Residue replacements in a minibinder against NrdR

The target was the transcriptional repressor NrdR from Pseudomonadota.

Target sequence: MKCPFCSHLETQVIETRVFEDAASIRRRRQCAACSKRFTTYERSDVSFPAVVKKDGRRVEYGHDKLLASFKLALRKRPVSTGRIDSAIERIEEKLLNLGLREVPSSRIGELVMRELKKLDKVAYIRFASVYRSFEGIDDFRALVDEVRK

Starting binder sequence: EEFDFENMTDDDALREMERIVDRLDHGRLSRRERRRLQRLLFDLIYFLVERAYGGIDYRDFYRGMAPRHFGWLFDDQ

In silico complex, binder last:
Amino acid sequence: MKCPFCSHLETQVIETRVFEDAASIRRRRQCAACSKRFTTYERSDVSFPAVVKKDGRRVEYGHDKLLASFKLALRKRPVSTGRIDSAIERIEEKLLNLGLREVPSSRIGELVMRELKKLDKVAYIRFASVYRSFEGIDDFRALVDEVRK
Amino acid sequence: EEFDFENMTDDDALREMERIVDRLDHGRLSRRERRRLQRLLFDLIYFLVERAYGGIDYRDFYRGMAPRHFGWLFDDQ
């Protein structure tokens, strides 16, 4: 790694510290040329797939936008922020594990419905009844039947 | 309309929806009674959706048209 003080290309790691969360590594480095010390941080370079809209637009995945979708479906419902956060973590974990550069927005919608069904029957009915294509009145009956179990 | 939506809670609406589905599944219903219960079920669902999302045209919802203003999962309809 290049020295930030003298631009020499060789610097040596003299100390390594792994943070308790194991999400990042702090390294102390010393320049082989000027002997000055500096700190670097390492973390995994993972990125969520881009979201492909129905009209073909590619947008970045947004944690805050997913959170907003949950909050809207759960408006006035007694579901803790901790449960919402855990649901989003599960969705994000699944998205990362696909190993894809792109995912259709419909795929994210399906994941949201699966999580909402666990969280709150009313929120599930709200989201699913708008998100799924209406094919007939019997689809609404089947939707309510899904949550009666 | 049979329900007092101004005073109906979300949990009341869910309870009524579950009752209607039970009647649709297990009742001996005339064609007219079945259609009436199906319309009531739709009205209860529309009530729940309108309270969360707002600004939903009743006819568009009946046609299964997803409104584009419900957030980014829906904004490309």

All structures and effects described here came from computational prediction, not from measurement.

Adding D to R at position 10, D to E at 25 and Y to D at 53 to the starting binder, the first reference, was predicted to make binding far weaker. The candidate could not be placed reliably on the target. The binder's D10 had formed salt bridges with target R77 and R126, and its Y53 had rested against target L72 and R126. Charge repulsion and lost aromatic packing were both plausible causes.

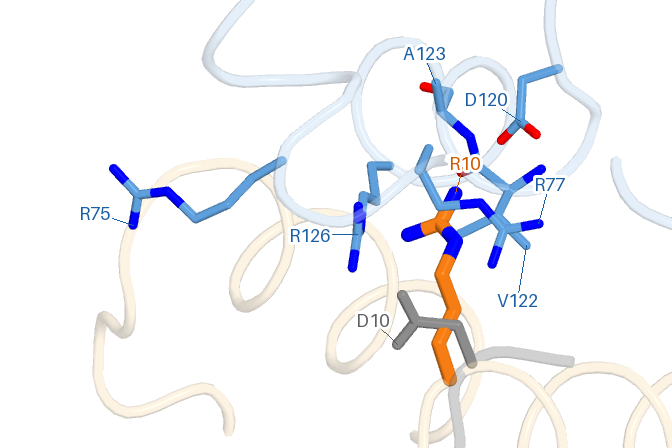
D to R at position 10, overlaid on the earlier pose near target R77 and R126, with the old side chain gray, the new one orange and target residues blue. These views use one predicted model apiece and draw its polar contacts as dashes; a bond that most other predictions lack is treated as absent in the text.

For E to A at position 18 and L to K at 48, predicted binding deteriorated sharply relative to the reference. No dependable binding geometry emerged. Alanine could not keep the salt bridge from binder E18 to target K121. Lysine put a positive charge where binder L48 had touched target V122, close to R126, a setting probably ill suited to it.

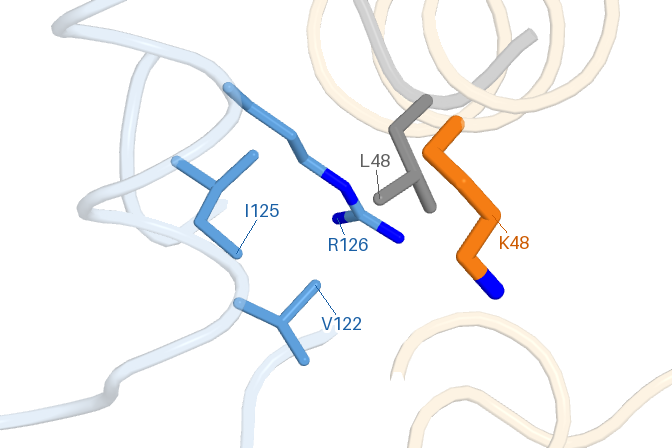
L to K at position 48, with target V122, I125 and R126.

With L to S at position 24 and D to K at 25, predicted binding was reduced. Serine only grazed target R141, against which leucine had rested. The binder's D25 had paired with target R141 and R148 despite the nearby acid D145. Lysine reversed this arrangement, pairing with D145 but facing the like charge of R148, apparently a poor exchange. The starting binder remained the reference.

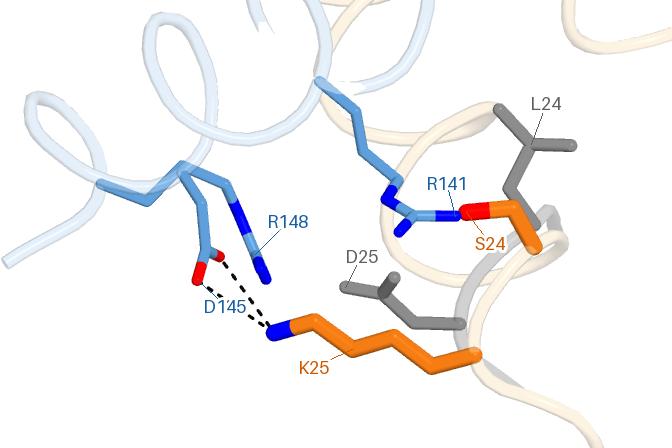
L to S at position 24 and D to K at 25, with target R141, D145 and R148.

Following D to F at position 10 and Y to L at 62, the modelled complex showed severely impaired binding. Its arrangement was too uncertain to interpret. Since binder Y62 had made no consistent contact, suspicion fell on position 10, where phenylalanine could not supply the charge that had engaged target R77 and R126.

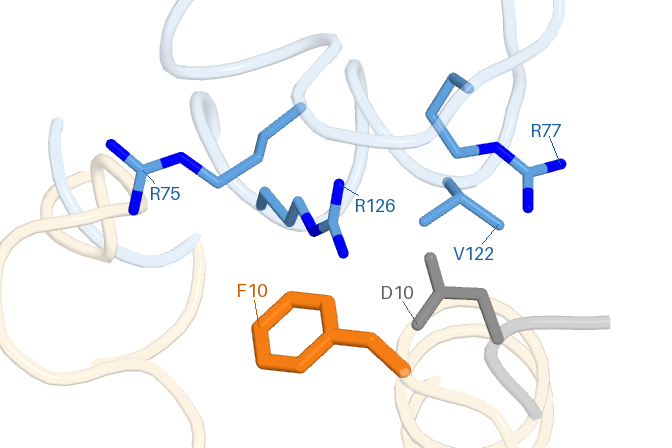
D to F at position 10, overlaid on the earlier pose near target R77, V122 and R126.

Owing to F to L at position 61, Y to K at 62 and L to Y at 73, the complex was predicted to strengthen. In the binder's third helix, L61 kept contact with target V130 but gave up S129 and F140, while K62 brushed the region around target F134. In the terminal loop, Y73 lay against target K65, whereas leucine had met I108 and F127. The binder also gained backbone hydrogen bonds from G64 to target F134 and from G71 to target S69. These may have helped, though no single replacement could be credited. This candidate became the reference.

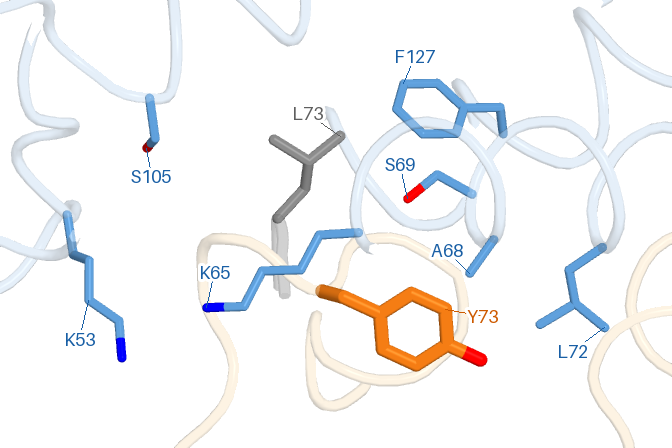
L to Y at position 73, with target residues including K65, S69 and F127.

Adding F to A at position 70 and W to P at 72 was predicted to make binding tighter. The binder's F70 had only skimmed target V130, whereas A70 nestled against F127 and Y131 and hydrogen-bonded through its backbone to S69. Binder W72 had occupied a largely hydrophobic site including target L66, I108, F127 and Y131. Proline instead met K65 and A68, with a backbone hydrogen bond to K53. In the new model, the binder's Y73 and F74 covered much of the former tryptophan site, so the smaller residues may have let the loop settle more closely. The reference now carried these replacements as well.

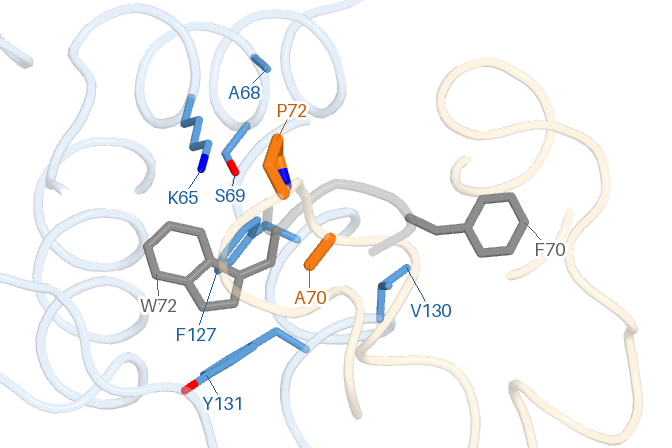
F to A at position 70 and W to P at 72, with the old binder overlaid on the new pose near target K65, S69, F127 and Y131.

For D to E at position 25, I to Q at 56 and Y to L at 73, predicted binding fell far below that of the reference. The binder's E25 kept the salt bridge to target R148 but not R141, and Q56 lost isoleucine's contact with target V130. Binder Y73 had spread across target V51, V59, Y61, K65, L66 and I108 and hydrogen-bonded to the backbone of G62. Leucine reached only part of that surface and had no hydroxyl to offer. Each loss could have contributed.

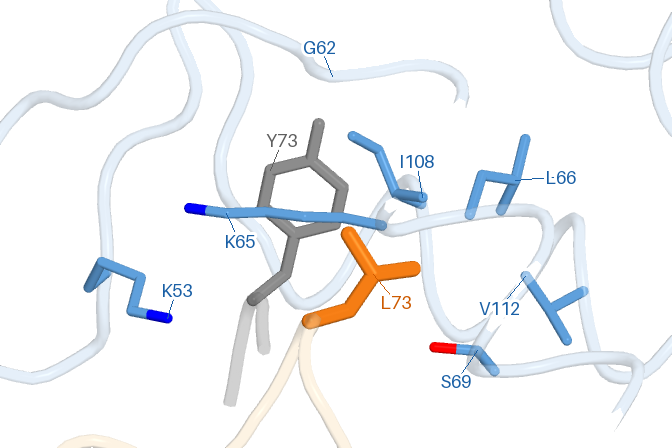
Y to L at position 73, with target G62, K65, L66 and I108.

With E to L at position 18 and R to E at 59, binding was expected to stay about the same. Leucine leaned on target R148 as glutamate had, suggesting that this contact needed no charge. Binder position 59 had no lasting contact with either side chain. The reference was retained.

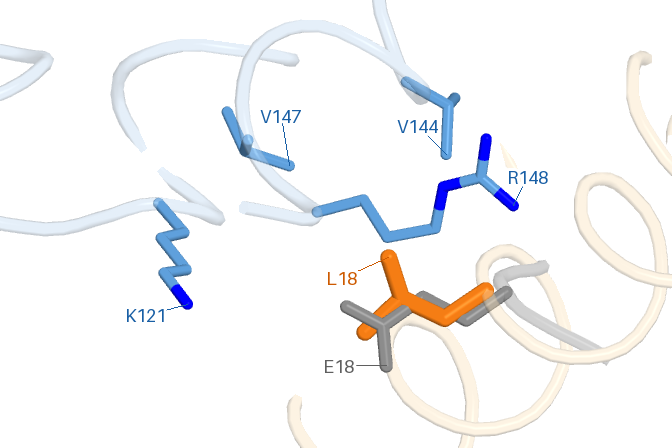
E to L at position 18, with target K121, V144 and R148.

Following I to V at position 45 and Y to H at 73, the modelled complex showed impaired binding. The binder's V45 still touched target F140. Histidine preserved the hydrogen bond to the backbone of target G62 but no longer reached V51, V59 or I108. As with leucine, a smaller side chain at 73 seemed to fill the site less well, although the shortening at 45 could also have mattered.

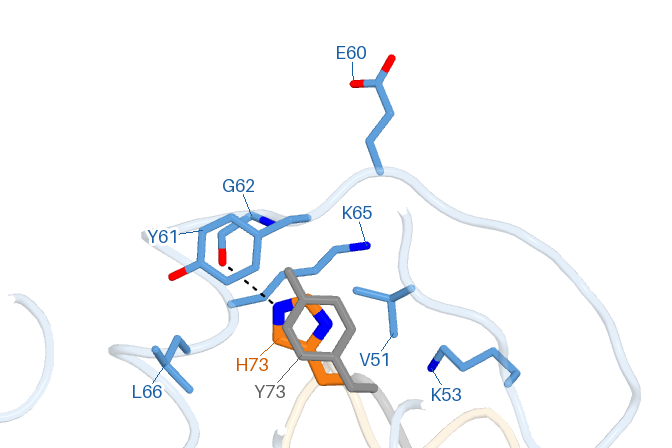
Y to H at position 73, with target V51, Y61, G62 and L66.

After D to S at position 22, L to A at 48 and R to H at 51, the complex was predicted to hold about as well as before. Serine gave up a salt bridge to target R148. Alanine lost contact with target V122 but kept the backbone hydrogen bond to R126. Histidine removed a positive charge near target K76 and R126 and hydrogen-bonded to K76. Gains and losses may have cancelled, and the reference stayed in place.

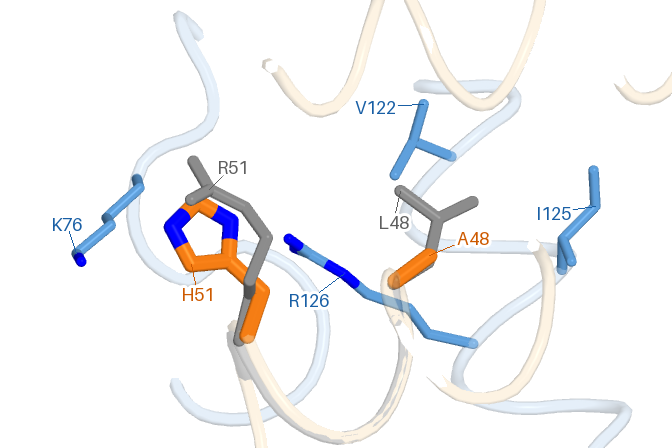
L to A at position 48 and R to H at 51, with target K76, V122 and R126.

Adding D to M at position 10, A to L at 52 and F to A at 74 was predicted to make binding much weaker. The candidate found no credible position on the target. Methionine removed the acid facing target R77 and R126, and leucine may have crowded the close approach of binder A52 to target R75 and R126. Alanine at 74 lacked the ring that had lain among target I108, F127 and Y131.

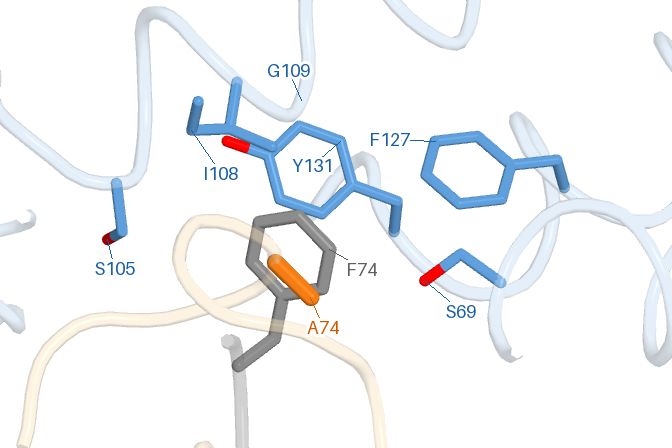
F to A at position 74, overlaid on the earlier pose near target I108, F127 and Y131.

For L to F at position 24, L to Y at 41 and Y to I at 53, predicted binding deteriorated greatly relative to the reference. The model gave no trustworthy arrangement. Both binder leucines had rested on target R141, where rings may have been too bulky. Isoleucine may also have been a poor substitute for the broad face of binder Y53 against target L72, R126 and V130.

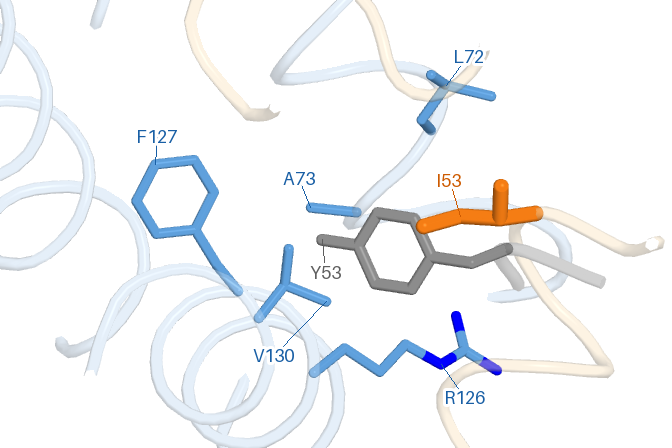
Y to I at position 53, with target L72, R126 and V130.

With D to E at position 10, D to Q at 11 and Q to L at 77, predicted binding was reduced. The binder's E10 kept the salt bridges to target R77 and R126, but neutral Q11 lost its own to R77. At the binder's end, leucine made only glancing contact with target K54, where glutamine had rested. Weaker charge pairing was one likely contributor.

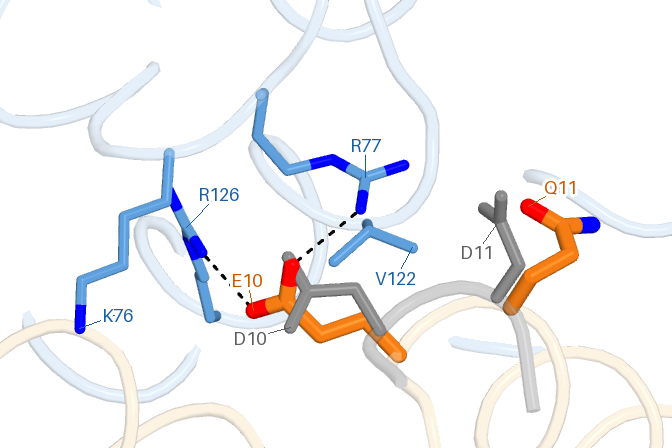
D to E at position 10 and D to Q at 11, with target R77 and R126.

Following M to V at position 17 and R to F at 51, the modelled complex showed impaired binding. Valine still touched target V144, and phenylalanine traded arginine's unfavorable charge for contact with target K76 and a backbone hydrogen bond to R75. These contacts did not explain the decline, though elsewhere binder L48 and I56 lost touch with target V122 and V130, respectively.

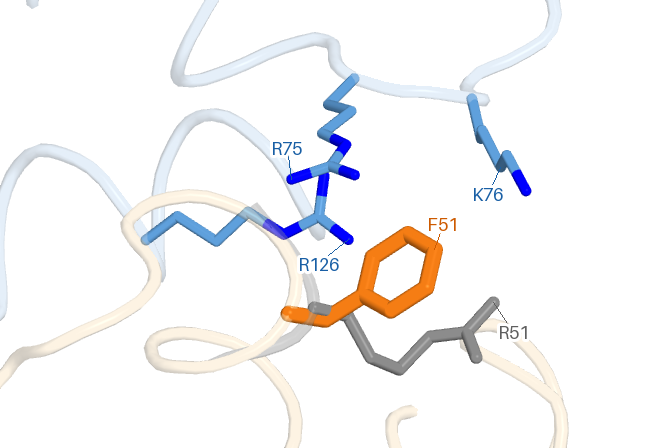
R to F at position 51, with target R75, K76 and R126.

Owing to D to E at position 10 and V to M at 49, the complex was predicted to weaken. This time glutamate paired with target R126 but lost the salt bridge to R77. Methionine lay against target R126 and S129 instead of V130. Both candidates carrying E10 had fared worse, hinting that the shorter acid fitted better, but neither tested it alone.

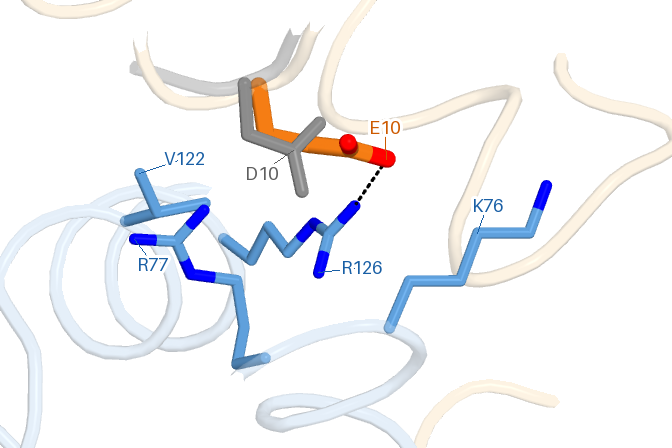
D to E at position 10, with target R77, V122 and R126.

Adding K to A at position 62 and P to M at 72 was predicted to make binding weaker. Alanine lost lysine's faint contacts with target F134 and F140. Methionine turned to target F127 and V130 rather than K65 and A68, while binder A70 lost contact with target Y131. Like tryptophan earlier, a large side chain at 72 may have competed with its neighbors for the hydrophobic surface.

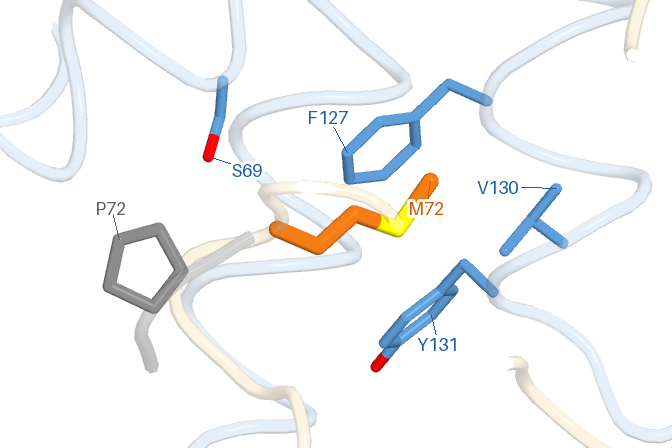
P to M at position 72, with the old binder overlaid on the new pose near target F127, V130 and Y131.

For I to A at position 45, A to G at 52 and F to V at 74, predicted binding fell far below that of the reference. The binder's A45 still touched target F140, and G52 kept its backbone hydrogen bond to target R75 but no longer rested on R126. Valine at 74 reached only target Y131, abandoning S105, I108, G109 and F127. The underfilled site was probably costly, although all the replacements removed bulk.

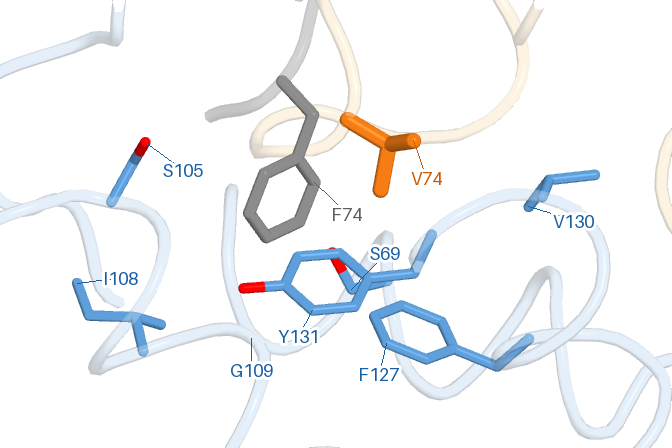
F to V at position 74, with target I108, G109, F127 and Y131.

The best design overall was the sixth candidate, which carried L61, K62, A70, P72 and Y73 and had a confidently predicted interface.

Final binder sequence: EEFDFENMTDDDALREMERIVDRLDHGRLSRRERRRLQRLLFDLIYFLVERAYGGIDYRDLKRGMAPRHAGPYFDDQ

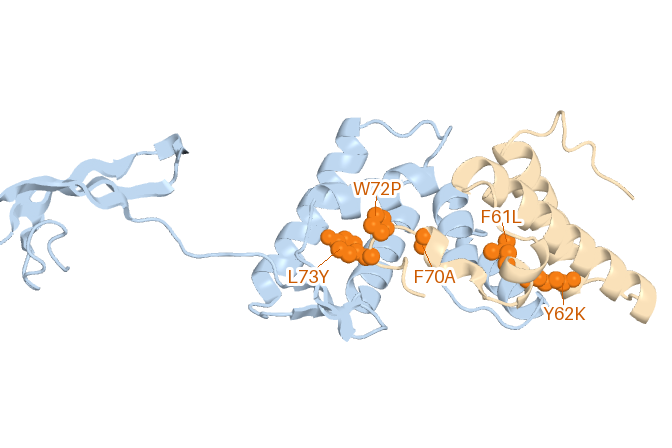
The whole final complex, with the target pale blue, the binder pale orange and side chains that differ from the start as orange spheres.

The predictions favored a binder that met this target's arginines with acids and its hydrophobic surfaces with well-fitted nonpolar groups, although replacements were always tested in combination. On the binder's first helix, they favored aspartate at 10 and 11 facing the target's R77 and R126 patch, and at 25 facing R141 and R148. On the second helix, they favored I45 against target F140, compact V49 and A52, and aromatic Y53 near target L72, R126 and V130. In the terminal segment, small A70 and P72 went best with large rings at 73 and 74, the tyrosine spanning target V51, Y61 and L66 and the phenylalanine meeting I108, F127 and Y131.

Binder positions 18, 22 and 59 appeared tolerant, as did alanine at 48 alongside histidine at 51. The predictions argued against losing the acid at 10, placing positive charge at 25 or 48, adding bulk at 72, and replacing the rings at 53, 73 or 74 with smaller side chains.